# Designing a nanobody against a bacterial Hpt domain-containing protein

The target, a bacterial Hpt domain-containing protein: MTEQNLPTEHHEHEAMIDWSILEMLRSLRKKDGPDPGTKLINIFISSSPALLNSMQAAIQAASPESLANAAHSMKSGSLNMGATGLGELCAKLEQIGRSGTMNEAEDLLAKINREYVAVVAAFEKKLTEN

The starting nanobody: QVQLVESGGGLVQAGGSLRLSCAASGFTFIRPYEYWYRQAPGKEREWVAAIVGPYKRAEYADSVKGRFTISRDNAKNTVYLQMNSLKPEDTAVYYCYVYEGDQYWGQGTQVTVSA

Co-folded model of the target and the binder:
Amino acid sequence: MTEQNLPTEHHEHEAMIDWSILEMLRSLRKKDGPDPGTKLINIFISSSPALLNSMQAAIQAASPESLANAAHSMKSGSLNMGATGLGELCAKLEQIGRSGTMNEAEDLLAKINREYVAVVAAFEKKLTEN
Amino acid sequence: QVQLVESGGGLVQAGGSLRLSCAASGFTFIRPYEYWYRQAPGKEREWVAAIVGPYKRAEYADSVKGRFTISRDNAKNTVYLQMNSLKPEDTAVYYCYVYEGDQYWGQGTQVTVSA
């Protein structure tokens, strides 16, 4: 009768994205001119896994400084792409690295990974709407 | 106070080179996304290059790829655009652009490439 902790559920998690950032980049170009948004989305998708792996490794090694550095980089990459939910979660993990309280880090990284998956799905959908 | 200041523009013959600088101050970021845009007279602004600091990557518009190189000197908090093999079509005001909680633009630097 008590509901289990189901990782999928309960709703397709939608990424918290401020699309106006990518739309502004698109609007700042001449008609038929190059659009940096597609290239930047592809960089985010291909390059962010290394930062996520660095955060996980820093937690496993109990390395607060390495954790804060990787989280800071992911925060910056996320905010520059408008992934505001992901950026906020990374900001919290950055603070955890500065404080050295690693137990909360594992739970927060799980939330970061879930938000990252949602952000990738949203960005991939955006690419097909071209 | 947050500021972006471009410099290094000028008049150059086709085939020549210029190096633009974008000095940033008042920002709290370490490895931002930084962009170069340009706007020719009577035309819409267009994207030229981006440096993606968190991932140490750079991207270019196809029209400048292979001729332009974007780079960053973190100690000087300055982004550069090295422009080689310049063409008259590269004539424009060049702007740097950064997002950090809000959008920031420099005032621009003029590049004029004569035939």
């Amino acid at each position: 009768m008590t509901e289990q902790n189901l990782p999928t559920e309960h709703h397709e998690h939608e990424a918290m994205i401020d699309w106006s950032i990518l739309e502004m980049l698109r609007s700042l170009r001449k008609k038929d001119g190059p659009d940096p948004g597609t290239k930047l989305i592809n960089i985010f998708i291909s390059s962010s896994p290394a930062l996520l792996n660095s955060m996980q490794a820093a937690i496993q090694a109990a390395s607060p400084e390495s954790l804060a550095n990787a989280a800071h980089s992911m925060k910056s990459g996320s905010l520059n792409m408008g992934a505001t939910g992901l950026g906020e979660l990374c900001a919290k993990l950055e603070q955890i690295g500065r404080s050295g309280t690693m137990n909360e880090a594992e739970d927060l990284l799980a939330k970061i990974n879930r938000e990252y998956v949602a952000v990738v799905a949203a960005f991939e959908k955006k690419l097909t709407e071209n | 106070q947050v500021q972006l200041v471009e410099s290094g523009g000028g008049l150059v013959q086709a085939g020549g080179s210029l190096r633009l600088s974008c000095a940033a101050s008042g920002f709290t970021f370490i490895r931002p996304y930084e962009y170069w845009y340009r706007q020719a007279p009577g035309k819409e602004r267009e994207w030229v290059a981006a440096i993606v600091g968190p991932y140490k990557r750079a991207e270019y518009a196809d029209s400048v790829k292979g001729r332009f190189t974007i780079s960053r000197d973190n100690a000087k908090n300055t982004v550069y655009l090295q422009m080689n093999s310049l063409k008259p079509e590269d004539t424009a005001v060049y702007y740097c652009y950064v997002y950090e909680g809000d959008q920031y633009w420099g005032q621009g630097t003029q590049v004029t490439v004569s035939a």

The site was mostly helical. It included the target's nonpolar Ile21, Met24, Leu25, Leu28, Leu40, Ile43 and Leu51, and a more polar stretch containing His72, Ser73, Ser76 and Asn80. Numbering is sequential along each chain and follows no antibody scheme. All structures and binding changes here were computed, not measured. Each mutant was made from the best design so far and compared with it.

1. I'd call Y55G, in CDR2, a heavy loser for predicted binding. The binder's Tyr55 had rested against the target's Ile43, Phe44, Ser47 and Leu51 and hydrogen-bonded to Ser48. With glycine, no reliable complex was predicted, probably because no side chain remained to cover that largely nonpolar surface. The starting design was kept.

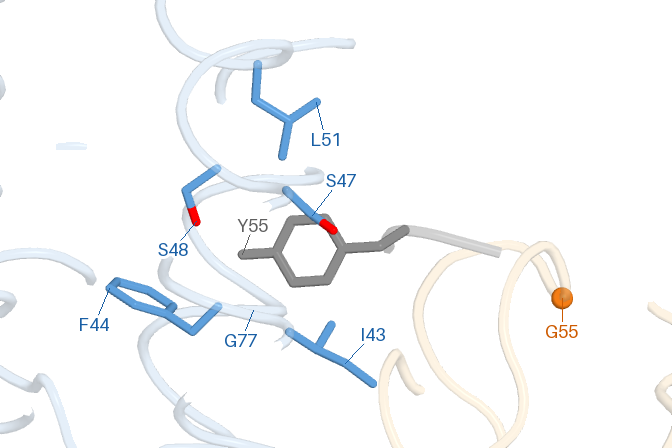
Y55G overlaid on the earlier pose near target Ile43, Phe44, Ser48 and Leu51, with the old side chain in gray, the new in orange and target residues in blue. Dashes in these pictures mark polar contacts in a single prediction; only those that persist from model to model count as bonds in the text.

2. Against the target, the CDR1 mutant Y33E was predicted to perform far worse than the best design so far. The binder's Tyr33 had lain against the target's Leu40, Asn80 and Met81, whereas the mutant could not be placed with confidence. Burying a negative charge beside leucine and methionine was plausibly costly. The substitution was dropped.

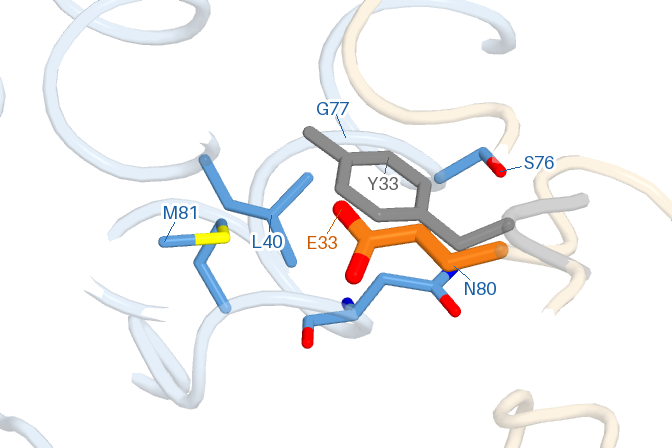
Y33E overlaid on the earlier pose, with target Leu40, Asn80 and Met81.

3. When R31S was introduced into CDR1, predicted binding improved. The binder's Arg31 had hydrogen-bonded to the target's Ser73 and made a backbone hydrogen bond with Ser76; serine bonded to the target's Asn80 instead. The binder's Pro54 also gained contact with target Ser73, and its Arg45 with target Leu28. A short polar side chain may have let the loops settle more comfortably. R31S was carried forward.

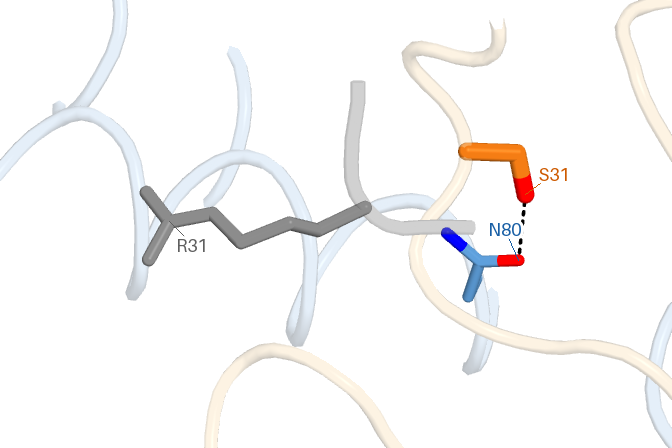
R31S beside target Asn80, with the old binder overlaid on the new pose.

4. With Y35L in CDR1 and P54S in CDR2 applied, predicted binding was greatly reduced. The binder's Tyr35 had covered target Leu25 and Leu40, but leucine met target Pro36 instead. At binder position 54, serine only grazed the target's Ser73, Ser76 and Gly77, where proline had sat closely. Either loss of packing could have been responsible, and neither substitution was kept.

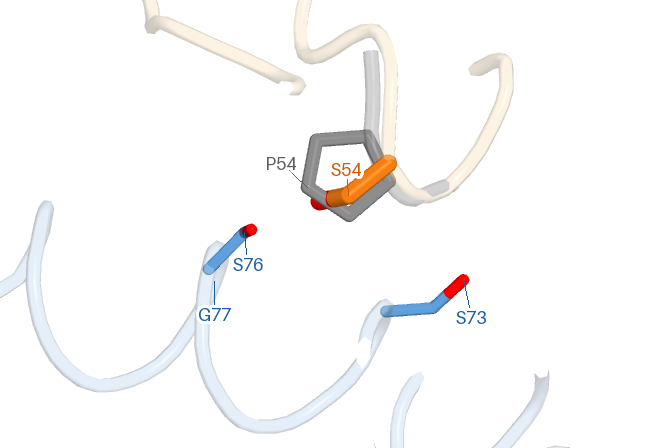
P54S beside target Ser73, Ser76 and Gly77.

5. I'd call Y55M a loser by a wide margin for modelled binding. The binder's tyrosine had touched target Ile43, Phe44, Ser47, Leu51 and Gly77 and bonded to Ser48; methionine gave no dependable binding arrangement and was discarded. Methionine is hydrophobic but flexible, so the result suggested that this surface needed something more particular, such as a broad, rigid ring.

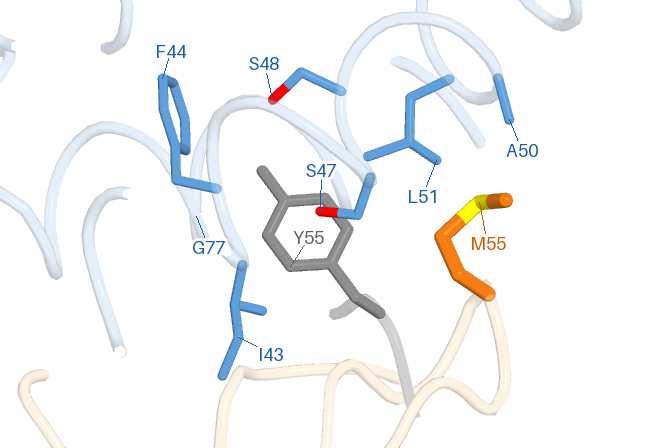
Y55M among target Ile43, Phe44, Ser47, Ser48 and Leu51.

6. The P54D mutant was computed to perform far worse against the target than the best design so far. The binder's Pro54 had fitted against target Ser73, Ser76 and Gly77, while with aspartate the nanobody's placement became uncertain. Aspartate holds its charge close to the backbone, where it may have lost water without finding a partner. Proline stayed.

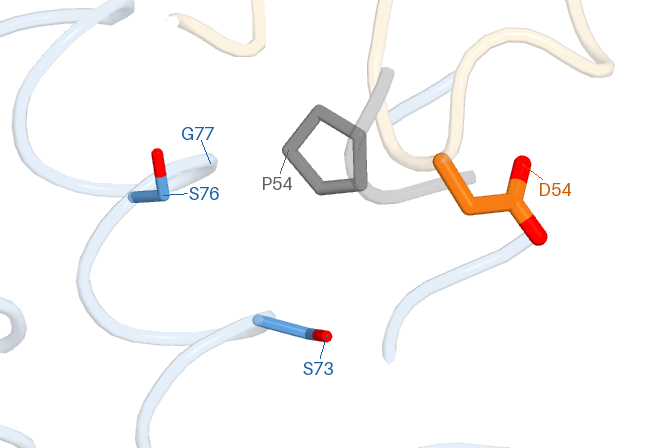
P54D overlaid on the earlier pose, with target Ser73, Ser76 and Gly77.

7. When Y33S and Y35S were introduced together into CDR1, predicted binding weakened sharply. The binder's Tyr33 had contacted target Leu40, Gly77, Asn80 and Met81, and its Tyr35 had contacted target Leu25 and Leu40. No convincing complex emerged with the serines. Removing both rings probably left too much surface unfilled, though their separate costs were unknown. The pair was rejected.

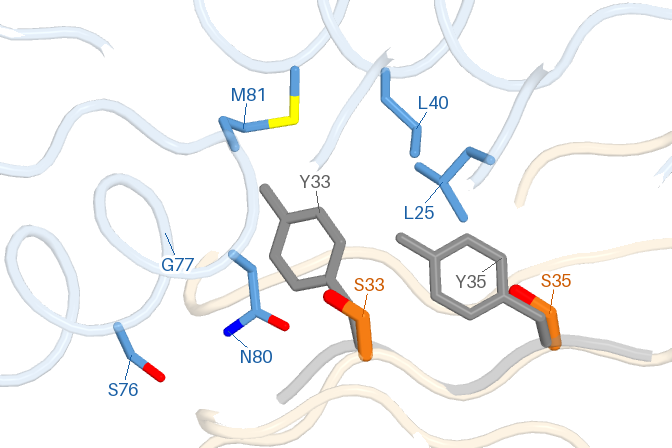
Y33S and Y35S overlaid on the earlier pose, with target Leu25, Leu40, Asn80 and Met81.

8. With I30D and Y33N applied in CDR1, predicted binding was enhanced. The binder's Ile30 had made no consistent contact, whereas aspartate hydrogen-bonded to target His72. Asparagine gave up the tyrosine's broad packing but engaged target Asn80 through side-chain and backbone hydrogen bonds. The binder's Phe29 also gained contact with target Leu79, and its Ser31 a backbone bond with target Asn80, although its Tyr55 lost target Phe44. A neutral amide both donates and accepts hydrogen bonds, which may have suited this spot better than charged glutamate or shorter serine. Neither substitution could be credited alone, and both were carried forward.

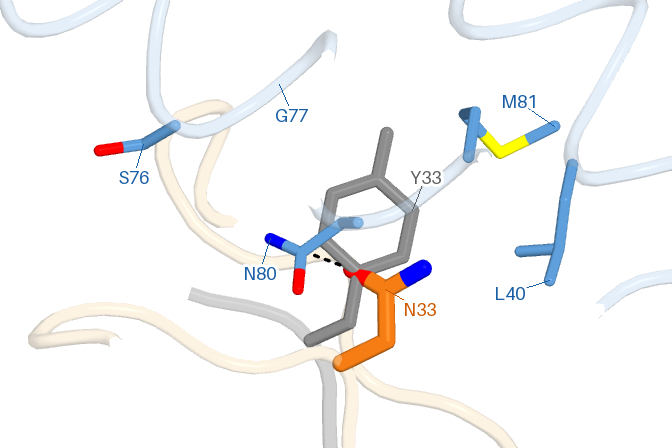
Y33N near target Leu40, Gly77, Asn80 and Met81.

9. I'd call P32H, in CDR1, a loser for predicted binding. Proline and histidine alike only brushed target Asn80. The losses lay elsewhere: the binder's Phe29 left target Leu79, and its Tyr99 left target Ser20. Proline restricts the backbone, so it may have served by holding the loop in shape. It was retained.

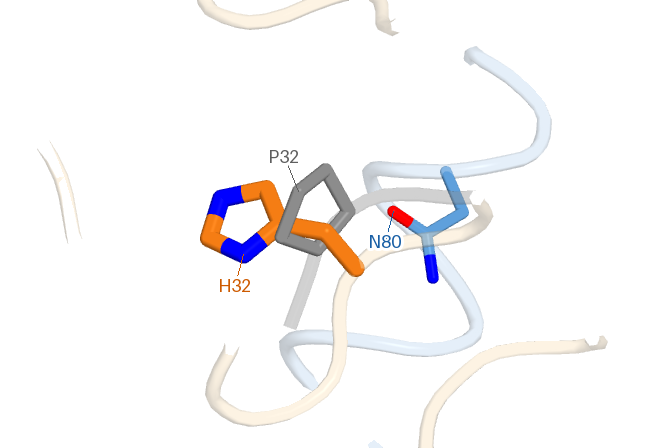
P32H beside target Asn80.

10. Against the target, the P54E mutant was predicted to perform better than the best design so far. Glutamate kept proline's packing against target Ser73 and Ser76, lost Gly77 and added a hydrogen bond to Ser73. The binder's Tyr37 gained contact with target Met24, and its Tyr97 with target Ile21 and Met24, while its Glu44 and Arg57 lost hydrogen bonds. Being a carbon longer than aspartate, glutamate may have reached a partner that aspartate could not, although CDR1 had also changed since P54D was tried. P54E was carried forward.

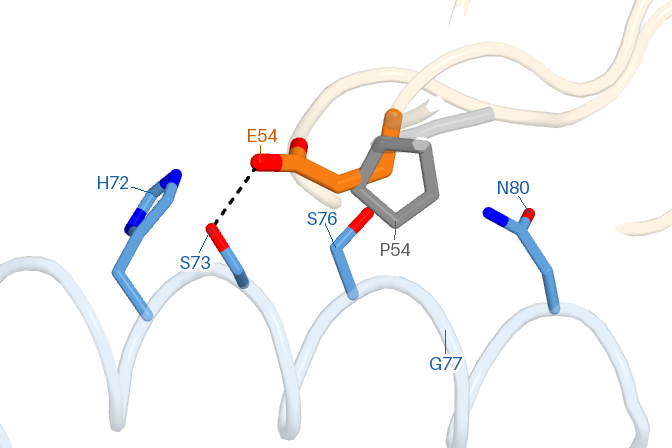
P54E near target His72, Ser73, Ser76 and Gly77.

11. When P32H in CDR1 and R57K in CDR2 were introduced, modelled binding weakened greatly. Histidine again only skimmed target Asn80, and lysine leaned on target Ile43 as arginine had. However, the binder's Phe29, Tyr37 and Val52 lost contact with target Leu79, Met24 and Leu40, respectively. The lysine's share of the loss could not be separated from the histidine's, and both were dropped.

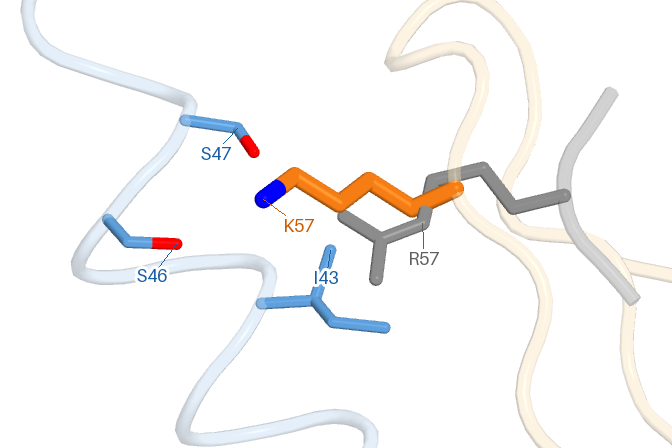
R57K beside target Ile43, Ser46 and Ser47.

12. With P32H applied alone, now to the design carrying Glu54, predicted binding was greatly reduced. Contact with target Asn80 remained marginal, but the binder's Phe29, Asp30 and Tyr37 no longer packed against target Leu79, His72 and Met24, respectively. The contact with target Leu79 had disappeared each time histidine was tried, supporting a shaping role for proline, which stayed. A large predicted loss evidently did not require R57K.

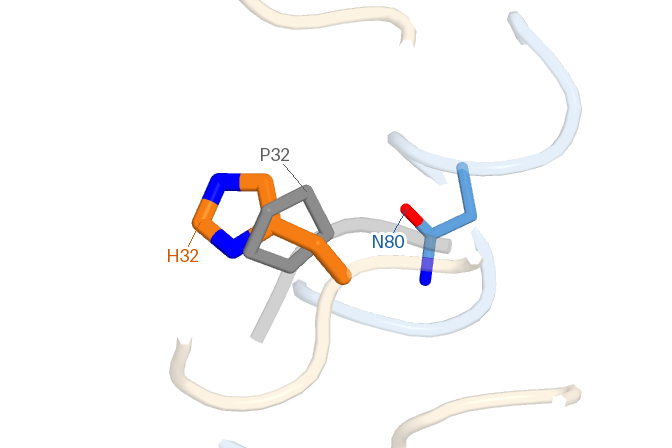
P32H shown with target Asn80.

13. I'd call the CDR2 pair E54P and A58T a loser for computed binding. Restoring proline recovered contact with target Gly77 but removed the hydrogen bond to Ser73. Neither alanine nor threonine at binder position 58 touched the target consistently. The binder's Asn33 also lost its backbone bond with target Asn80, and its Phe29 and Tyr37 lost packing. This agreed with the earlier gain from glutamate but left the threonine's effect unknown. Neither was kept.

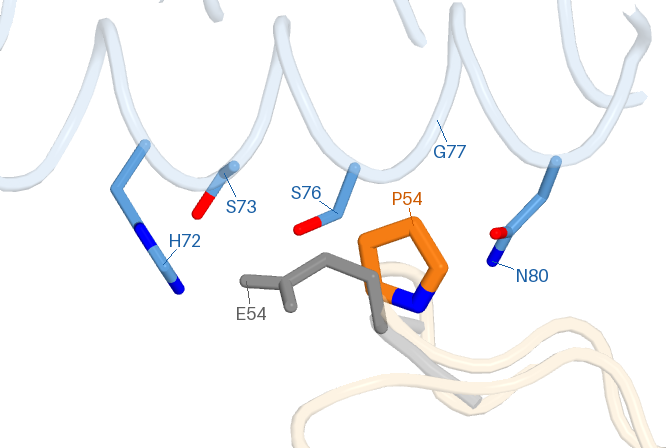
E54P near target Ser73, Ser76 and Gly77.

14. The R57A mutant was predicted to perform far worse against the target than the best design so far. Alanine still touched target Ile43, as arginine had, so the local contacts did not explain the drop. Elsewhere, the binder's Asp30, Tyr37 and Val52 lost packing against target His72, Met24 and Leu40, respectively, hinting that the long side chain helped seat the nanobody. Arginine stayed.

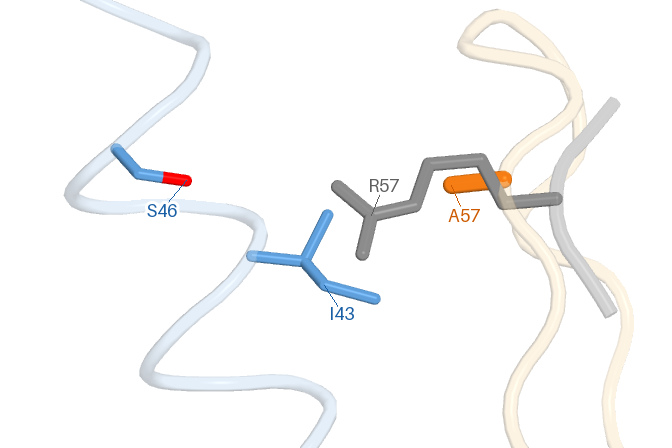
R57A beside target Ile43 and Ser46.

15. When Y99M and G101H were introduced into CDR3, predicted binding weakened. The binder's Tyr99 had hydrogen-bonded to target Asp18 and lain against Ile21, Asn80 and Gly82; methionine touched only target Ile21 and Met24. Glycine's faint contact with target Asp18 gave way to no lasting contact for histidine, and the binder's Asn33 lost a hydrogen bond to target Asn80. The missing tyrosine hydroxyl was a plausible cause, but G101H could have contributed. Both were discarded.

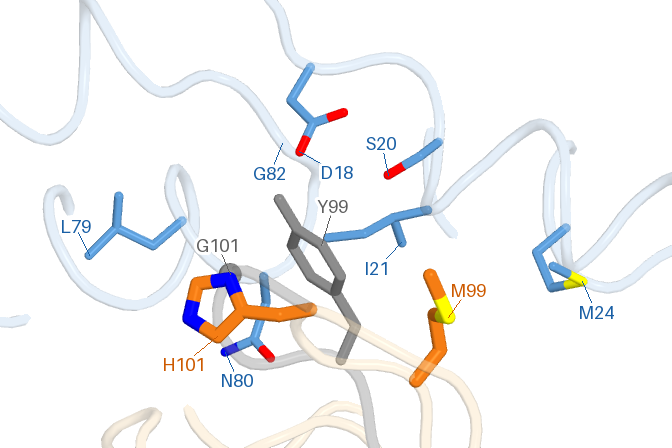
Y99M and G101H near target Asp18, Ile21, Met24, Asn80 and Gly82.

16. With P32V in CDR1 and Y55R in CDR2 applied, expected binding was severely reduced. The binder's Pro32 had grazed target Asn80, and its Tyr55 had covered target Ile43, Ser47 and Leu51. The mutant yielded no trustworthy complex. A looser loop, a charge against nonpolar residues, or both could have accounted for this, and the pair was rejected.

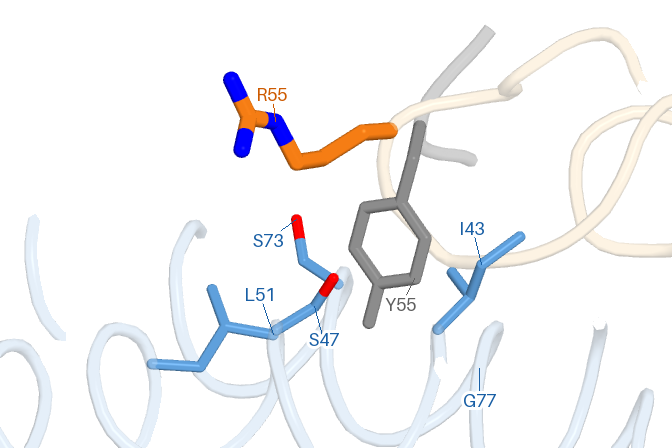
Y55R overlaid on the earlier pose, with target Ile43, Ser47 and Leu51.

The best design overall was mutant 10, which carried I30D, R31S, Y33N and P54E and was predicted to bind far better than the starting nanobody, with a confidently modelled interface.

Its sequence: QVQLVESGGGLVQAGGSLRLSCAASGFTFDSPNEYWYRQAPGKEREWVAAIVGEYKRAEYADSVKGRFTISRDNAKNTVYLQMNSLKPEDTAVYYCYVYEGDQYWGQGTQVTVSA

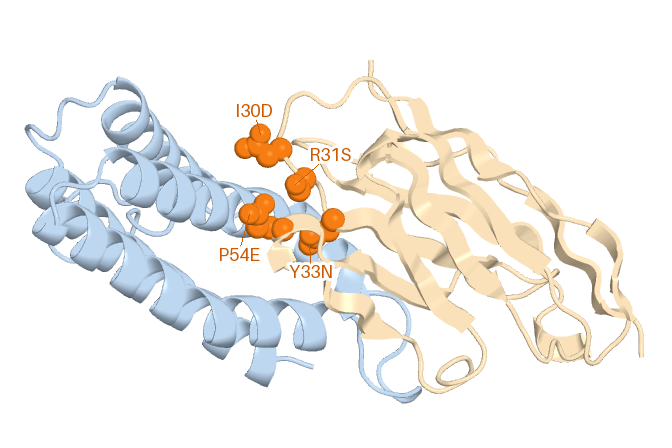
The whole final complex, with the target in pale blue, the binder in pale orange and side chains that differ from the start as orange spheres.

Along the target's polar stretch, the predictions favored hydrogen-bonding partners of suitable length: the binder's Asp30 for target His72, its small, neutral Ser31 and Asn33 for target Asn80, and its Glu54 for target Ser73. Over the nonpolar surface they favored aromatic rings, most clearly the binder's Tyr55 against target Ile43 and Leu51. Support for the binder's Tyr35, over target Leu25 and Leu40, and its Tyr99, by target Asp18 and Ile21, came only from paired substitutions.

The predictions also favored keeping the binder's rigid Pro32 and long Arg57, which mattered more than their direct contacts suggested. The binder changes they argued against were replacing Tyr55, stripping both CDR1 tyrosines to serine, and placing histidine at 32, glutamate at 33, aspartate at 54 or alanine at 57.